Variants of a minibinder against a Tsukamurella YbaB/EbfC family protein

The surface covered by the binder was a largely helical face of a YbaB/EbfC DNA-binding family protein from Tsukamurella, bearing both nonpolar and charged side chains. All structures and binding effects described here were computed, not measured.

Target sequence: MGNPDADKIRQEAEQRIADRPNMVLEGDPIEELAKSHDRHAARLKVIVRSLSEVGRTNYLGDTVEGRAATFNIGVAVHDHEQSVVQNFNREIAEAEMIAAALRQIAKDLGDTELENAEGIGLVRW

Starting minibinder, 65 residues: SPELERAMNEAFAAEPNPAKAQKAANKVLLEYLRKSGLSESEKQETLVEAADIFIRYMRRVKASQ

Structure prediction before any mutation:
């Protein structure tokens, strides 16, 4: 399985080793993947902020038609359930939920490896 | 991966306590990652798929309460 020693390899390519069949992962790859989803959400938030003024000012003429069109743009961008902003907000929430789930997976995998070490005396990935 | 999703869903179904079910499904995920010979990019895709499976499970648990 995946364990420590570099020493041995840390053991083995860690383990690579041997088992590595087994291999060594540098850093925390699950956390890095979670961070990439958080960065994606952050980029989408920037886009949403850039849309804040769209449909707020009437550039279409001070007529019934121009005011109605401006209102409809604002609804299509911001307020409708399938508006541009609400679709981005759903994607932002999904990315943040995936990042949180990945962090929970990392925690649970770490707990499982610790439990195995307590029973066997050695932990591997 | 239909095999992974099926195995994780079987773990969820076998354990009625949601926290224990998540731990059981994580053991399934760990064994899958260790045995499958996946490349690093395939492991990343598998982890995202597993996260999505957990999110869907937790939504089902919440909806049943």
């Amino acid at each position: 399985m995946g364990n420590p020693d570099a020493d041995k390899i840390r053991q083995e390519a860690e383990q690579r080793i041997a088992d590595r069949p087994n291999m060594v992962l540098e850093g925390d790859p699950i956390e890095e993947l979670a961070k990439s989803h958080d960065r994606h959400a952050a980029r989408l938030k920037v886009i949403v902020r850039s849309l804040s003024e769209v449909g707020r000012t009437n550039y279409l003429g001070d007529t019934v038609e121009g005011r109605a069109a401006t209102f409809n743009i604002g609804v299509a961008v911001h307020d409708h359930e399938q508006s541009v902003v609400q679709n981005f907000n759903r994607e932002i929430a999904e990315a943040e939920m995936i990042a949180a789930a990945l962090r929970q997976i990392a925690k649970d995998l770490g707990d499982t490896e610790l439990e195995n070490a307590e029973g066997i005396g050695l932990v591997r990935w | 991966s239909p095999e992974l999703e099926r195995a994780m869903n079987e773990a969820f179904a076998a354990e009625p306590n949601p926290a224990k079910a998540q731990k059981a499904a994580n053991k399934v995920l760990l064994e899958y990652l260790r045995k499958s010979g996946l490349s690093e990019s395939e492991k990343q895709e598998t982890l995202v798929e597993a996260a999505d499976i957990f999110i869907r499970y937790m939504r089902r648990v919440k909806a049943s309460q």

Each round made two changes to the working design, the best binder up to that point, and was judged against it. Changes were carried forward only where stated.

Round 1. The binder received R34K in helix 2 and K62A in helix 3. Neither old residue had assignable contacts, because the starting design could not be placed reliably on the target. The variant was predicted to bind more weakly. Its placement was also uncertain, leaving no structural explanation.

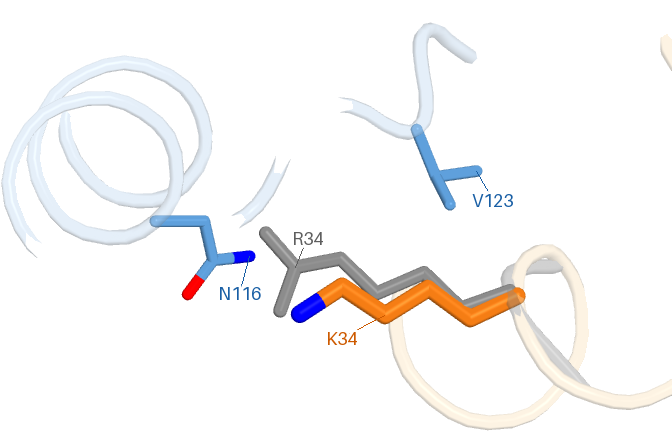
Binder change R34K near target N116 and V123, with the old binder overlaid on the new pose, the old side chain gray, the new one orange and target residues blue. Each close-up shows one of several predicted models, with close polar atoms joined by dashes; the text follows the consensus of the predictions, so the two can differ.

Round 2. E40I and L47V replaced an acid and a leucine in helix 3, both with unknown partners. Predicted binding weakened, and again no dependable pose emerged. Both new side chains are β-branched, which may have disfavored the helix.

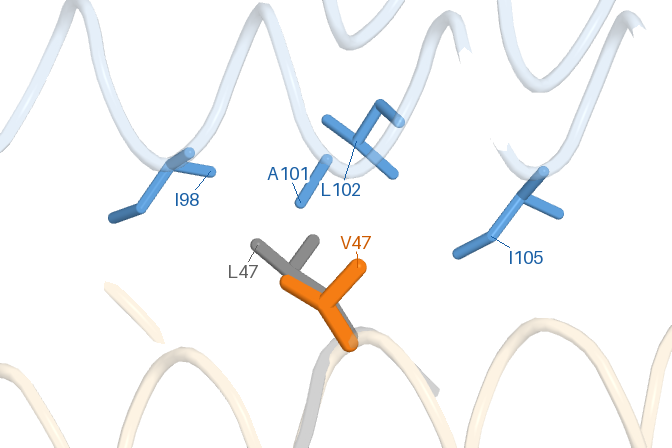
L47V near target I98, A101, L102 and I105, with the old binder overlaid on the new pose.

Round 3. A50L and F54L enlarged one helix 3 side chain and reduced another, neither with established contacts. This pair was predicted to bind more weakly. Without a trustworthy model of the complex, the cause remained open.

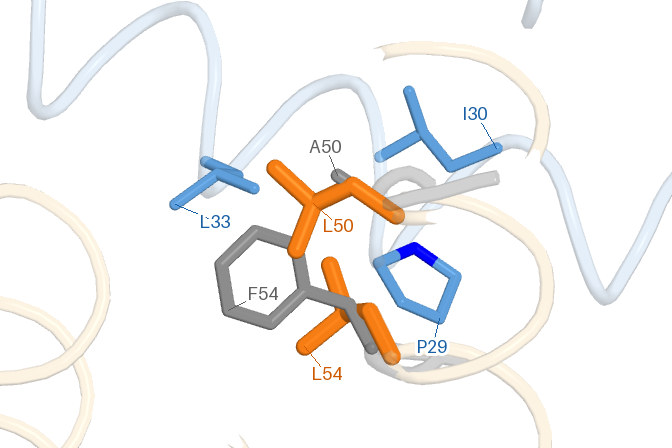
A50L and F54L near target P29, I30 and L33, with the old binder overlaid on the new pose.

Round 4. A19R in helix 2 and D52R in helix 3 replaced residues whose contacts were likewise undefined. The variant was predicted to bind much more tightly and became the working design. In a now well-defined pose, binder R19 formed a salt bridge with target D108, while binder R52 paired with target E94 and lay against I98. The arginines probably anchored two helices to separate acidic sites, and removing the aspartate may also have relieved repulsion. Their individual contributions were not separated.

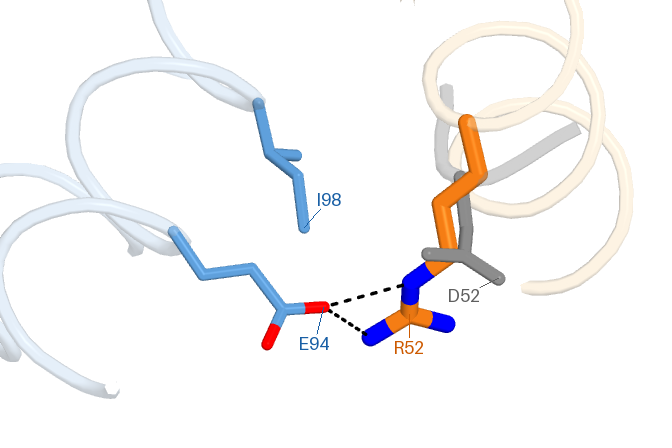
D52R with target E94 and I98.

Round 5. V48L and A51I enlarged residues that touched target I98 and L102, respectively. Much weaker binding was predicted, and the binder no longer had a reliable position. Extra bulk may have crowded closely packed helices, although either change could have been responsible.

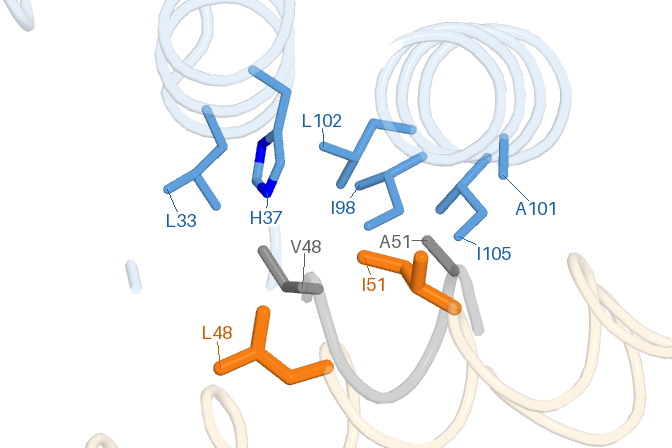
V48L and A51I among target L33, H37, I98, A101, L102 and I105.

Round 6. S39L altered a loop serine with no consistent target contact, and Q44M a helix 3 glutamine resting on target L33. The pair was predicted to bind far more weakly, with no dependable pose. Serine just before a helix often caps it, so losing that support was one possible cause.

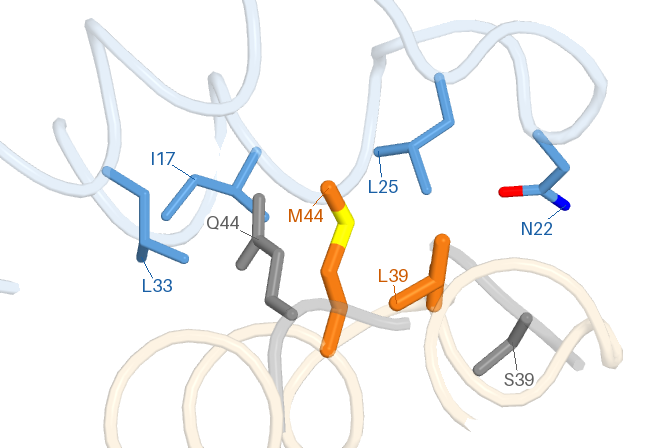
S39L and Q44M overlaid on the earlier pose, near target I17, N22, L25 and L33.

Round 7. K43R and L47M changed a helix 3 lysine without a steady partner and a leucine touching target I30 and L33. Predicted binding was about the same. Binder R43 remained unengaged, while M47 kept target I30 and exchanged L33 for L102 and I105. Elsewhere, binder R19, K27 and Q44 lost their respective contacts with target D108, T112 and L33. The flexible methionine's new packing may have offset these losses.

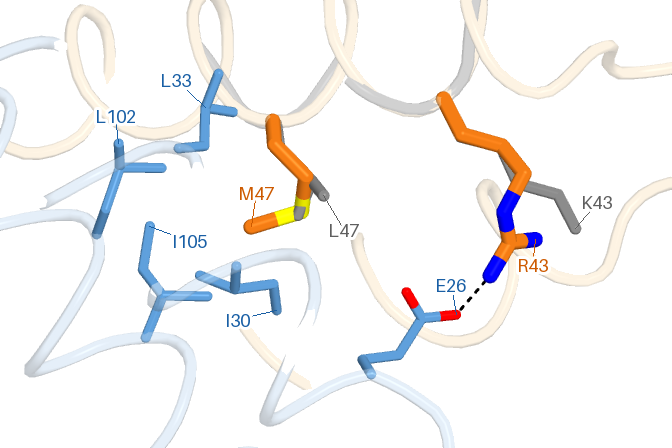
K43R and L47M near target E26, I30, L33, L102 and I105, with the old binder overlaid on the new pose.

Round 8. R34H replaced the arginine paired with target E113, and Q44Y the glutamine against target L33. The result was predicted to bind more weakly. Binder H34 found no steady partner, Y44 retained target L33, and binder R59 gained contact with target M97. Histidine, shorter and mostly neutral, plausibly gave up the salt bridge without supplying a substitute.

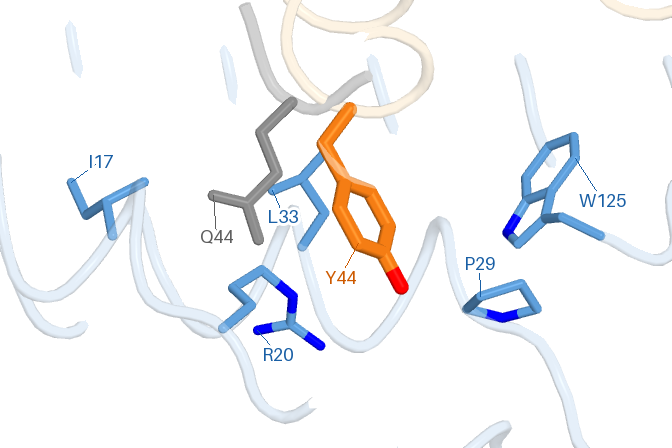
Q44Y with target I17, R20, P29, L33 and W125.

Round 9. K43V replaced the unengaged lysine, and L47M again replaced the leucine on target I30 and L33. Predicted binding fell sharply, and the pose became uncertain. This variant differed from that of round 7 only at position 43, implicating valine, at least alongside M47. Its poor helix propensity was a likelier cause than any lost contact.

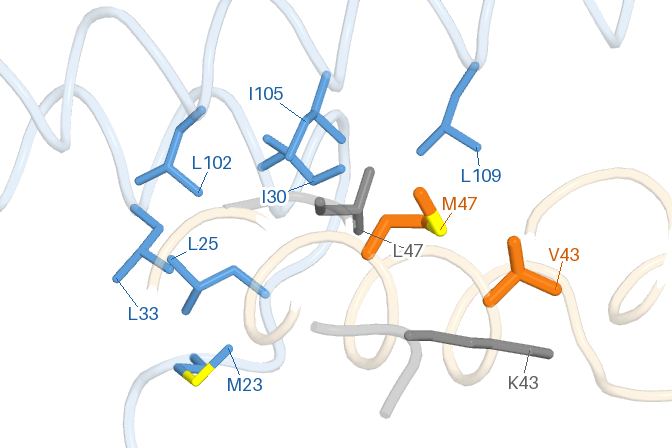
K43V and L47M with target M23, L25, I30, L33, L102, I105 and L109.

Round 10. R19M changed the partner of target D108, and I55L a helix 3 residue nestled against target M97, I98 and A101. The variant was predicted to bind much more weakly. Binder M19 made no lasting contact, L55 kept target M97 and I98 but missed A101, and binder N26 parted from target L109. Both the missing charge and the altered branching could have contributed.

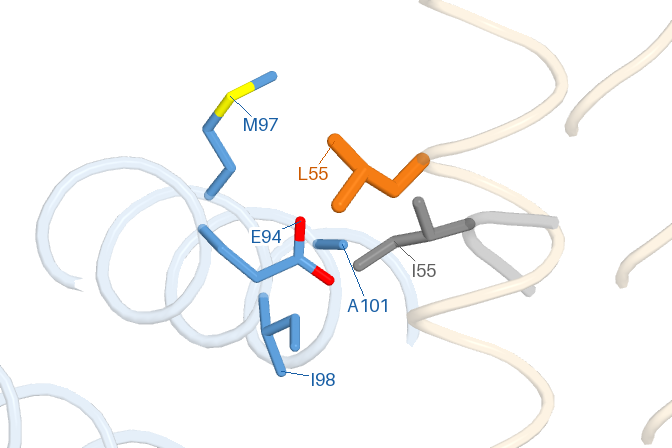
I55L with target E94, M97, I98 and A101.

Round 11. Q44H and V48T altered residues lying against target L33 and I98, respectively. Predicted affinity was essentially unchanged, though the pose shifted. Binder H44 kept target L33, while T48 touched target H37 and I98 and hydrogen-bonded to the histidine. Binder L29 also reached target I105, and binder A51 reached I98. Position 48 thus appeared to accept a small polar group, given a partner for it.

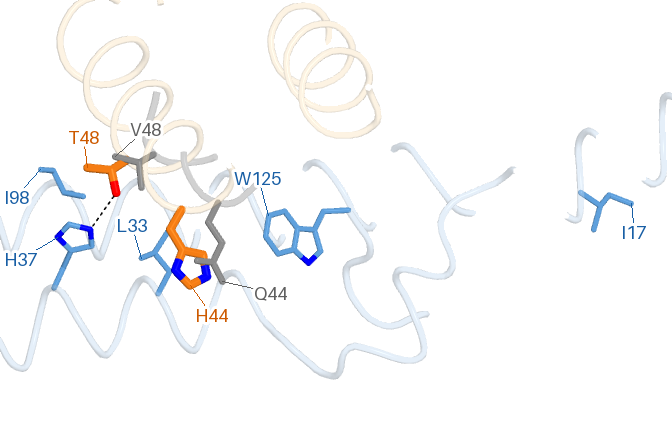
Q44H and V48T with target I17, L33, H37, I98 and W125.

Round 12. L33D replaced the binder's own L33, which contacted target L25 from helix 2, and Q44F replaced the glutamine on target L33. Weaker binding was predicted. Binder D33 had no steady contact, whereas F44 spread across target A13, I17, P29 and L33. Binder E40 and S41 also met target I17 and E14, respectively. Trading a nonpolar contact for a negative charge near an acidic target may have outweighed this broader packing.

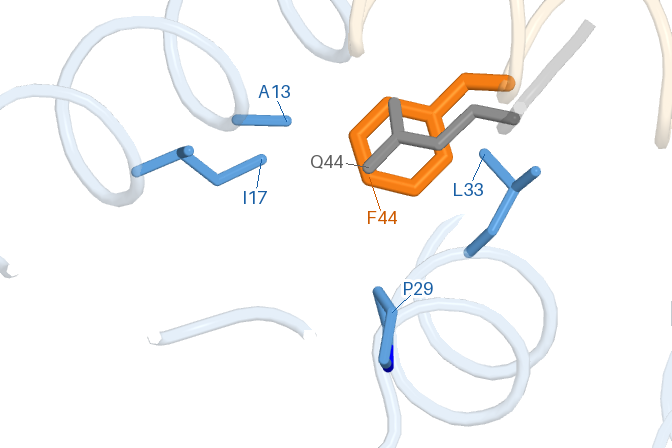
Q44F with target A13, I17, P29 and L33.

Round 13. R19S and R34Y replaced the arginines bridging to target D108 and E113. This design was predicted to bind more weakly. Neither new residue engaged the target consistently, and the pose moved, suggesting that the charge pairs had helped to position helix 2.

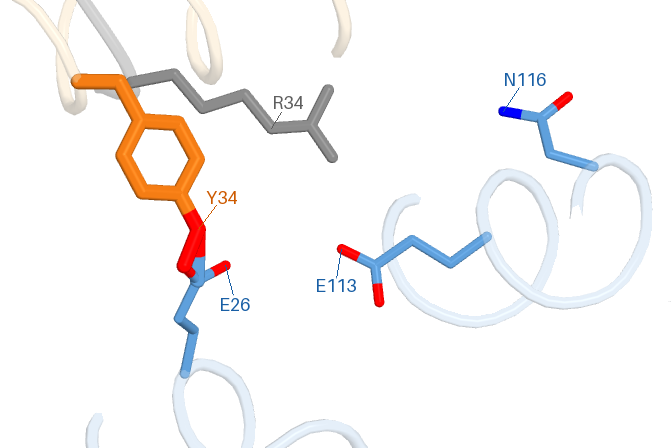
R34Y with target E26, E113 and N116.

Round 14. S39N changed the unengaged loop serine, and I55Y the isoleucine on target M97, I98 and A101. The prediction was for far weaker binding, with no reliable placement. Tyrosine may have been too large for that site, but a disturbed loop was also possible, as in round 6.

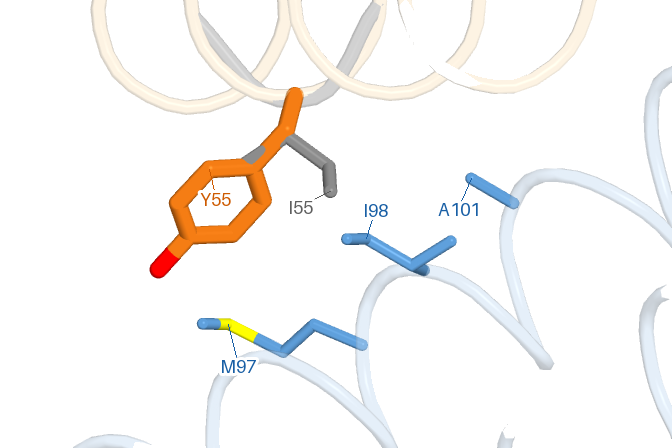
I55Y overlaid on the earlier pose, with target M97, I98 and A101.

Round 15. V48N and F54N put asparagines in place of residues touching target I98 and I105, respectively. The variant was predicted to bind more tightly and became the working design. Binder N48 hydrogen-bonded to target H37, while N54 only grazed I105. Binder L29 now met target I105 and binder K27 formed a salt bridge with target E115, although binder N26 lost target L109. The gain may have reflected this combined rearrangement, since a hydrogen bond to H37 and the L29 contact had brought no net benefit in round 11.

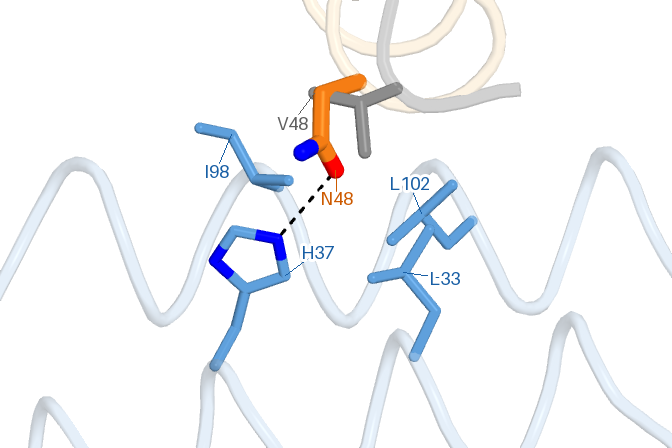
V48N with target L33, H37, I98 and L102.

Round 16. K43Y replaced a lysine that now brushed target W125, and Q44I the glutamine on target L33. Predicted binding stayed about level. Binder Y43 made only glancing contact with target R20, P29 and I30, and I44 preserved the contact with target L33, so the added nonpolar surface apparently found little new to cover.

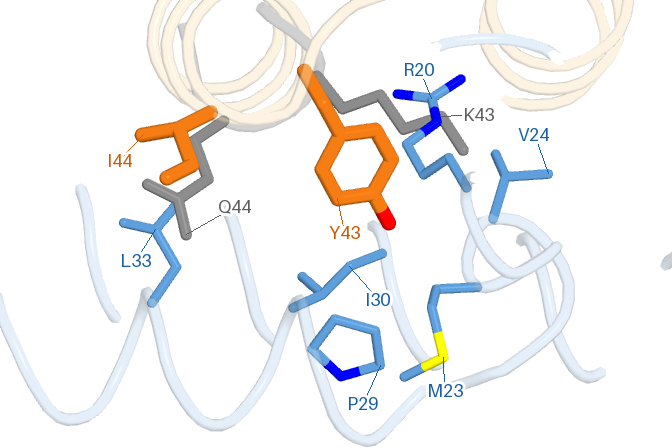
K43Y and Q44I near target R20, M23, V24, P29, I30 and L33, with the old binder overlaid on the new pose.

Round 17. R34Q changed the partner of target E113, and Q44V the residue against target L33. The variant was predicted to bind about as tightly as the working design. Binder Q34 settled against target M23, and V44 retained target L33. The salt bridge therefore seemed dispensable here, perhaps because another contact replaced it.

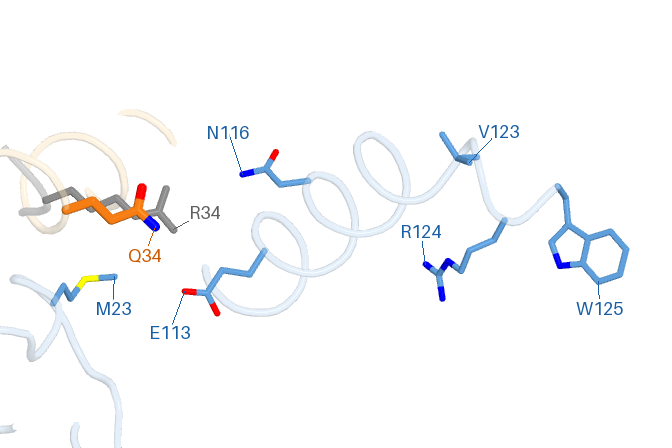
R34Q with target M23, E113, N116, V123, R124 and W125.

The best design overall came from round 15. It carried A19R, V48N, D52R and F54N, had a confidently modelled interface, and was predicted to bind far more tightly than the start.

Final sequence: SPELERAMNEAFAAEPNPRKAQKAANKVLLEYLRKSGLSESEKQETLNEAARINIRYMRRVKASQ

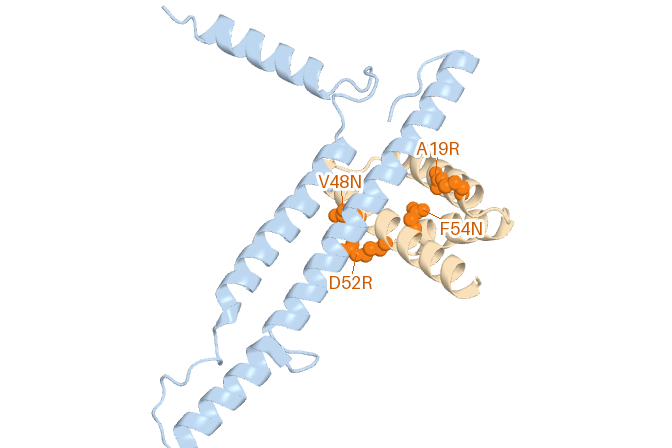
The final complex, with the target pale blue, the binder pale orange and side chains differing from the start as orange spheres.

The predictions favored a binder that covered the target's nonpolar patch and met the surrounding acids with long basic side chains. The strongest support was for arginines at binder positions 19 and 52 together, facing target D108 and E94. Binder K27 and R34 added bridges to target E115 and E113, though glutamine was tolerated at 34. Aliphatic residues supplied most of the packing: binder L29 on target I105, L30 on target L109 and T112, L47 on target I30, L33 and W125, A51 on target L102, and I55 on target M97, I98 and A101. Binder N26 hydrogen-bonded to target D108, and asparagine at 48, facing target H37, was favored in combination with N54. Position 44 accepted histidine, isoleucine or valine without evident gain.

With the caution that changes came in pairs, the predictions argued against added bulk at binder positions 48 and 51, replacing S39 or I55, removing the charge at 19, valine at 43, and an acid at 33.